An arginine on a β-strand stood out in this site on the putative gamma-glutamylcyclotransferase of Hellea balneolensis, with a leucine close by and a neighbouring loop rich in small residues. The binder was a 115-residue nanobody, numbered here sequentially rather than by an antibody scheme. All structures and binding effects below were computed, not measured.

Target: MSGHYENTAFAMPALGAPKMAKPDNSATRLFVYGTLAPGEENHHIMDGMRGEWKPAHVNGRRMDSGWGVQNRHPGFIPDAKAEPVRGLVFISDDLPQNWARLDRFEGADYHREPVVATLEDGNTVNAQIYRVFVSKRKH

Starting nanobody: EVQLVESGGGLVQAGESLRLSCAASGSNIIFLPVGWYRQPPGKQREGVAAINFFDNITYAESVKGRFAISKANAKNTVYLQMNSLRPEDTAVYYCKVSTLRKTYWGQGTQVTVSS

This is the structural model for those sequences.
Amino acid sequence: MSGHYENTAFAMPALGAPKMAKPDNSATRLFVYGTLAPGEENHHIMDGMRGEWKPAHVNGRRMDSGWGVQNRHPGFIPDAKAEPVRGLVFISDDLPQNWARLDRFEGADYHREPVVATLEDGNTVNAQIYRVFVSKRKH
Amino acid sequence: EVQLVESGGGLVQAGESLRLSCAASGSNIIFLPVGWYRQPPGKQREGVAAINFFDNITYAESVKGRFAISKANAKNTVYLQMNSLRPEDTAVYYCKVSTLRKTYWGQGTQVTVSS
């Protein structure tokens, strides 16, 4: 994996250790905006993991297609300053042992990174997302 | 377990409108794609319209511009507004919800369009 995206985007001052938000268990949550959702084309990839699905929002931009097989799968670009976009958070203690498999399934168009998701009750959680980059959009 | 009940069918004249409802019970269907299908007399069941959690909507070419699918999440209900009905729209209309392991169909509601 190319790890440079995280490192170069984090411009914390050199005068002290970076201050981070209290850890949240993003490793047990996945925000889904596409085919992995219940009833969707690729939901079977989530089979075997116990958990629950909750409606949520993540600020960003969702595009209906342009990625994946034959460019027909959606993409998402997180952006804390953008409008909230509806999706689902899958919450499962089984996710940590399945990230490698999910990463291989998502392939080269998608990158997994942390994101802040807002649940229906207004509370926020850290989750992982499979995002895209516009420079990788296929024609 | 999901139970689906369609309603709103009937006999109408060509050019008129009907609104079908698909009420779900047993489980919340707002997370799942919901589809309307129809079976014309003597023909195979065919897809008409579908809507998913993300509000992506698809229509069969033969109904585009005339039919509109919508949902009322608070009522656990999906609607099919059918405008400008034609005799070839005559069919039993079904709603469908699919999970990984099982497909749920309603019992259907008859729509008959006379000329």

At the start, CDR2 laid Phe53 against the target's Pro55 and Arg86–Leu88 strand, and Phe54 against its Tyr33 loop. Binder Asp55 paired with target Arg86, and binder Asn52 hydrogen-bonded to target Glu40. CDR1 touched the target's Pro38, Gly39, Pro55 and Leu88, while CDR3 reached its His43 and His44.

## F54L

The F54L mutant showed a loss of predicted affinity. The binder's ring had rested on target Tyr33, Gly34 and Ala37, and with leucine no reliable pose emerged. That stretch of loop probably suited a broad, flat side chain.

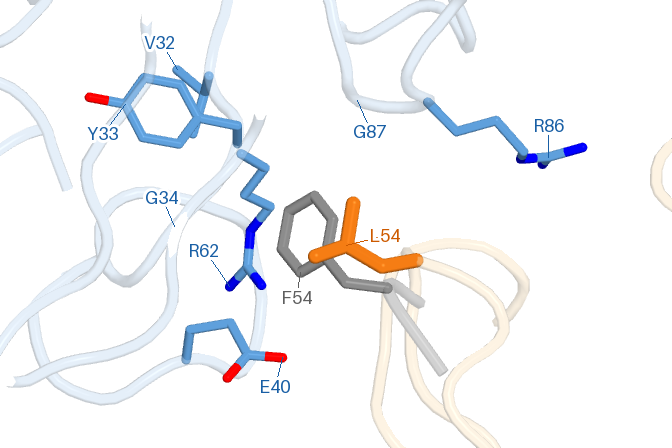
F54L, with the old side chain in gray, the new in orange, and target residues including Tyr33 and Gly34 in blue. In every panel, a dashed line is a polar contact in that particular model; some don't hold up in repeat predictions, and the text doesn't count them.

## P33V and F53L

Together, P33V and F53L lowered the modelled affinity. Binder Pro33 had sat on target Gly39, and Phe53 on the Arg86 strand. The mutant could not be placed with confidence, and neither substitution could be blamed alone.

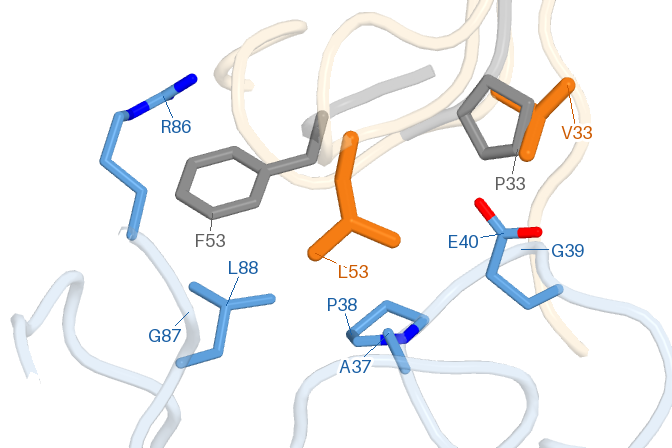
P33V and F53L laid onto the earlier pose, near target Gly39 and Arg86–Leu88.

## L100G

Introducing L100G into CDR3 increased predicted affinity, and this mutant became the working design. Leucine had leaned on target His43 and His44, whereas glycine only grazed Gly39 and His43, and binder Phe31 left target Leu88. Lost contacts hardly explained a gain, though shedding bulk may have let CDR3 settle more easily.

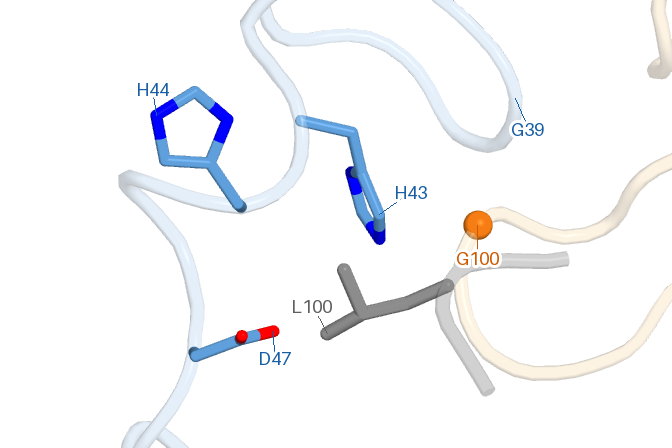
L100G beside target Gly39, His43 and His44.

## P33N

The P33N mutant showed a large loss of predicted affinity. Without the CDR1 proline against target Gly39, the binder's placement became uncertain. Proline restricts the backbone, so it may have held this loop in shape.

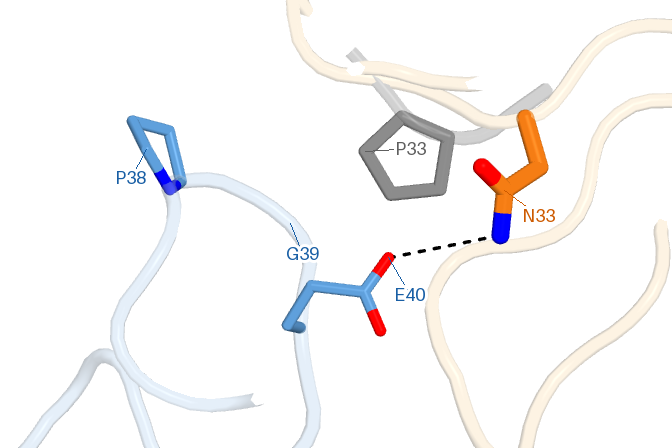
P33N beside target Pro38, Gly39 and Glu40.

## F53P and T99R

Combining F53P with T99R sharply lowered computed affinity. Binder Phe53 had covered target Arg86–Leu88 and made a backbone hydrogen bond to Arg86, while Thr99 in CDR3 only brushed target Pro38, Gly39 and His43. No convincing complex remained, and the lost ring or the bulky new charge could each have contributed.

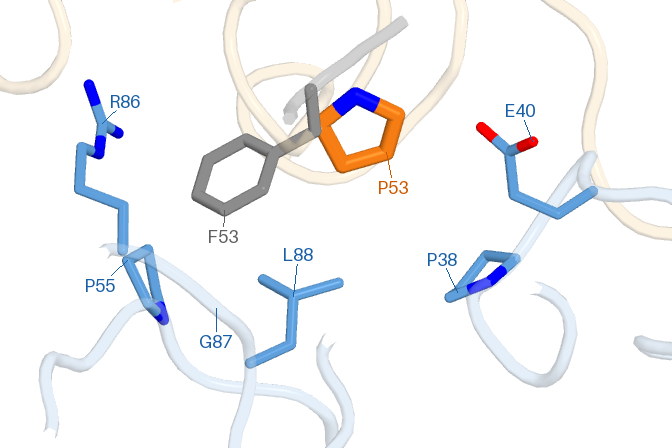
F53P beside target Arg86, Gly87 and Leu88.

## P33S and D55Q

Introducing P33S and D55Q greatly decreased predicted affinity. The binder gave up its proline on target Gly39 and a negative charge that, in this working design, only just reached target Arg86. The pose became unreliable, and the two effects could not be separated.

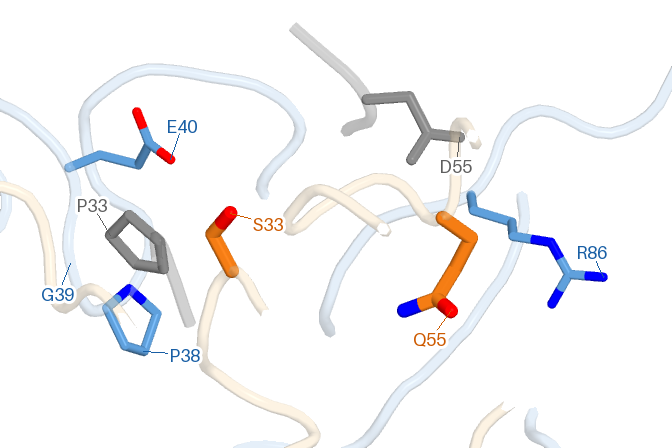
P33S and D55Q with target Pro38–Glu40 and Arg86.

## F54W and N56D

The mutant carrying F54W and N56D gained predicted affinity, and both substitutions were carried forward. Trp54 let go of target Val32 but kept Tyr33, Gly34 and Ala37, extended to Glu40, Arg62 and Gly87, and hydrogen-bonded to the Arg86 backbone. Binder Asp56 turned a glancing contact with target Arg62 into a salt bridge, albeit near the like charge of target Asp64.

Elsewhere, binder Phe31 returned to target Leu88, and binder Asn52 eased off target Glu40. Either the larger ring or the new charge pair could have supplied the gain.

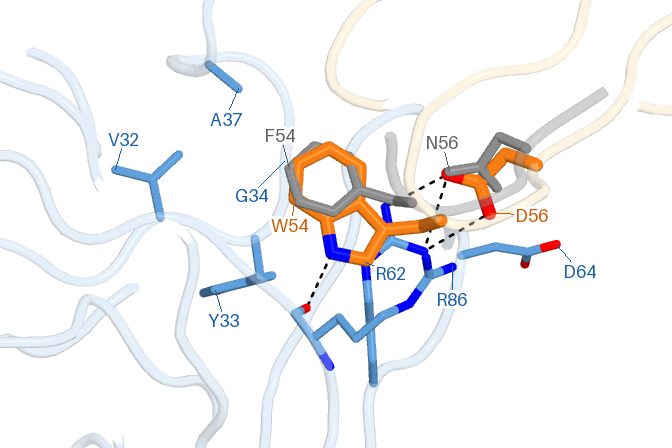
F54W and N56D among target Tyr33, Arg62, Asp64 and Arg86.

## N52R

In this binder, N52R lowered modelled affinity steeply. Asn52 had been in light contact with target Glu40, so arginine might have found a charge partner, yet no dependable pose appeared. There was perhaps too little room for so long a side chain.

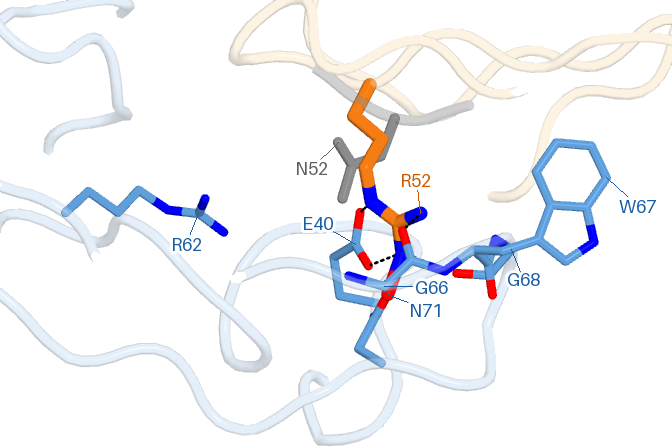
N52R near target Glu40, Arg62 and Trp67.

## G100W

Introducing G100W greatly decreased expected affinity. Glycine had skimmed target Gly39, while tryptophan lay against the target's Pro38 and Trp53, and binder Phe31 lost target Leu88. As with leucine, bulk here seemed to cost more than its contacts returned.

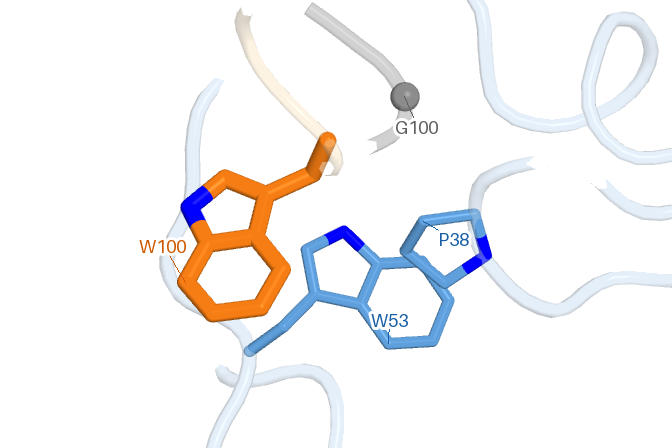
G100W beside target Pro38 and Trp53, with the old binder laid onto the new pose.

## F53P

The single mutant F53P showed a large drop in predicted affinity. The backbone hydrogen bond to target Arg86 survived, but the packing along Arg86–Leu88 vanished. Binder Trp54 also lost target Gly87, and binder Asp55 lost the salt bridge it had regained with Arg86. The aromatic residue apparently helped seat its CDR2 neighbours.

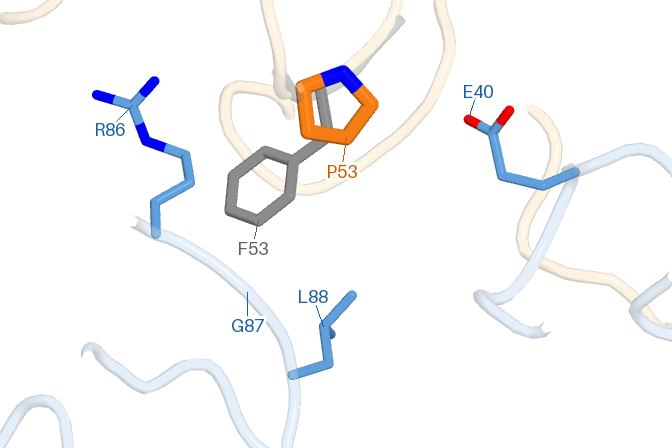
F53P with target Glu40 and Arg86–Leu88.

## P33N in a new background

Tried with Trp54 and Asp56 in place, P33N again lowered computed affinity markedly. This time asparagine stayed against target Gly39 and hydrogen-bonded to its backbone and to Glu40, while binder Phe31 came off target Leu88. The added bonds did not compensate, which suggested that proline's shape mattered more.

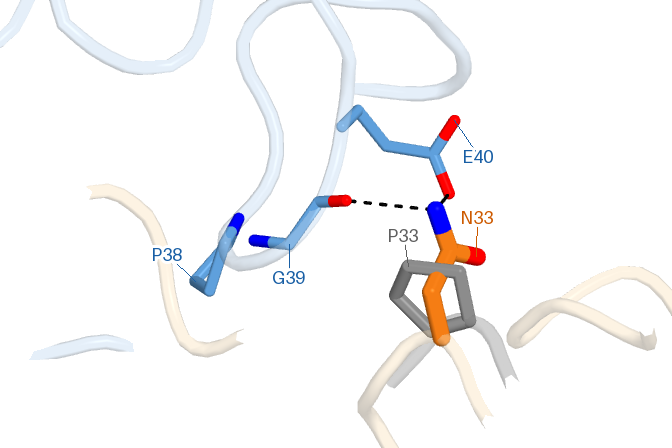
P33N against the target's Pro38–Glu40 loop.

## T99S

Introducing T99S decreased predicted affinity. Binder Thr99 by now shared a main-chain hydrogen bond with target Gly39, whereas serine kept no consistent contact. Threonine's branched side chain may have steadied the backbone for that bond.

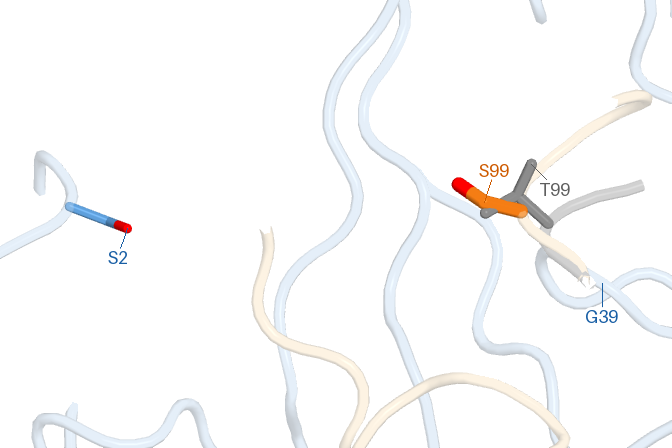
T99S with target Ser2 and Gly39.

## P33A and F53D

The mutant with P33A and F53D suffered a large loss of modelled affinity. The rings that had met target Gly39 and Arg86–Leu88 were both gone, and no trustworthy pose remained. Aspartate was probably a poor partner for Leu88, although its effect was not isolated.

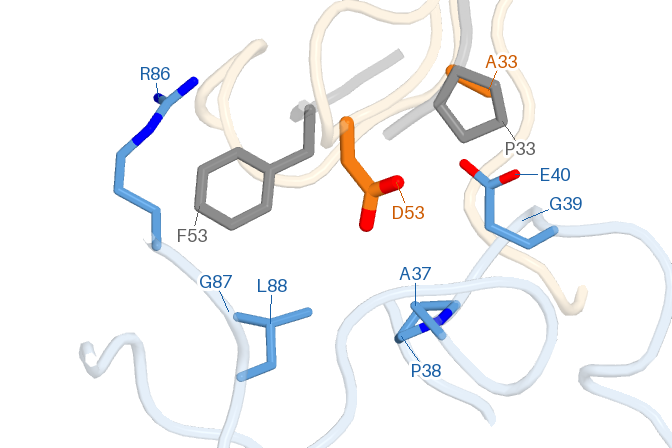
P33A and F53D laid onto the earlier pose, near target Gly39 and Arg86–Leu88.

## F53Y

F53Y raised predicted affinity greatly and was kept in the working design. Tyrosine preserved the packing on target Arg86–Leu88 and the backbone hydrogen bond to Arg86. Binder Asn52 settled back onto target Glu40, and binder Trp54 traded packing on Glu40 for Arg86. The hydroxyl had no evident partner, so the contacts left the size of the gain unexplained.

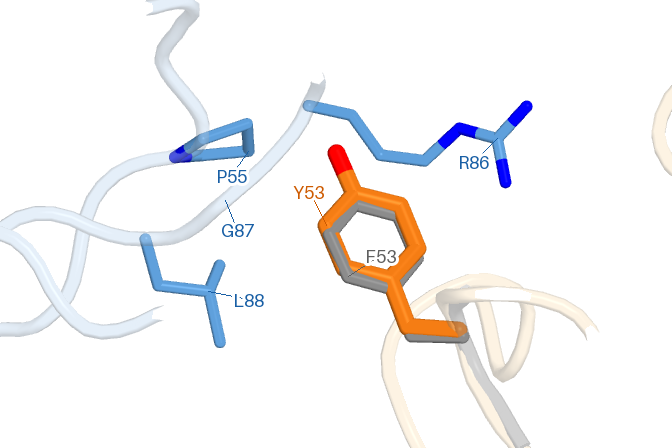
F53Y beside target Pro55 and Arg86–Leu88.

## Y53L

Introducing Y53L decreased computed affinity. Leucine still touched target Arg86 and Gly87 but lost Leu88 and the backbone hydrogen bond. Binder Trp54 shifted its packing from Arg86 back to Glu40, binder Pro33 lost contact with Glu40, and the Asp55 salt bridge broke. Hydrophobicity alone seemed no substitute for an aromatic ring.

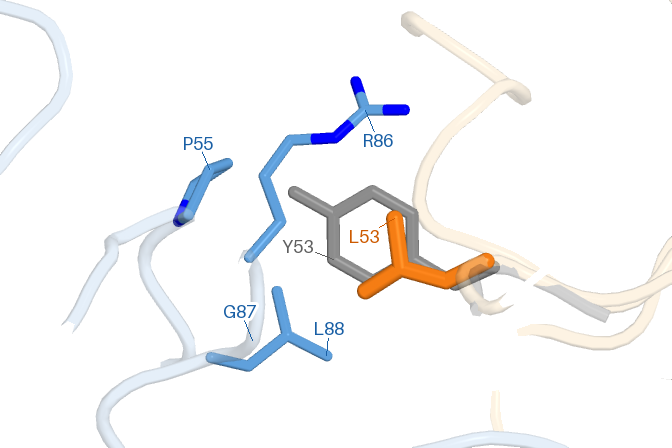
Y53L beside target Pro55 and Arg86–Leu88.

## D55I

The D55I mutant showed a severe loss of predicted affinity. Binder Asp55 had formed a salt bridge with target Arg86, and with isoleucine the nanobody found no well-defined position. Replacing the arginine's charge partner with a hydrophobic group was the likely cost.

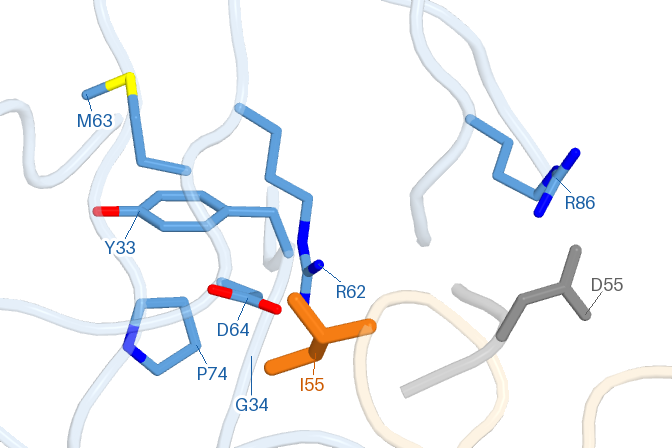
D55I laid onto the earlier pose, near target Arg62, Asp64 and Arg86.

## What the predictions favored

The best design carried F53Y, F54W, N56D and L100G. Its interface was confidently modelled, and its predicted binding was far better than at the start.

Final nanobody: EVQLVESGGGLVQAGESLRLSCAASGSNIIFLPVGWYRQPPGKQREGVAAINYWDDITYAESVKGRFAISKANAKNTVYLQMNSLRPEDTAVYYCKVSTGRKTYWGQGTQVTVSS

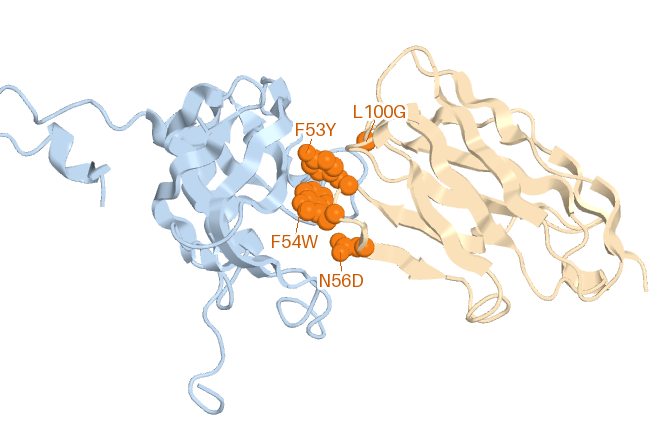
The final complex, with the target in pale blue, the binder in pale orange and the substituted side chains as orange spheres.

The predictions favored an aromatic and acidic CDR2 gathered around target Arg86. Binder position 53 did best with a ring across Arg86–Leu88, tyrosine above phenylalanine, and position 55 with aspartate facing Arg86. Tryptophan at 54, spanning the target's Tyr33 loop and that strand, was favored jointly with aspartate at 56, facing target Arg62.

Along the target's Pro38–Glu40 loop, the models preferred a binder with proline at 33, asparagine at 52, threonine at 99 and glycine at 100. They disfavored non-aromatic residues at 53 or 54, a hydrophobic residue at 55 and arginine at 52. Replacing Pro33 or adding bulk at 100 was also disfavored, even when it brought new contacts.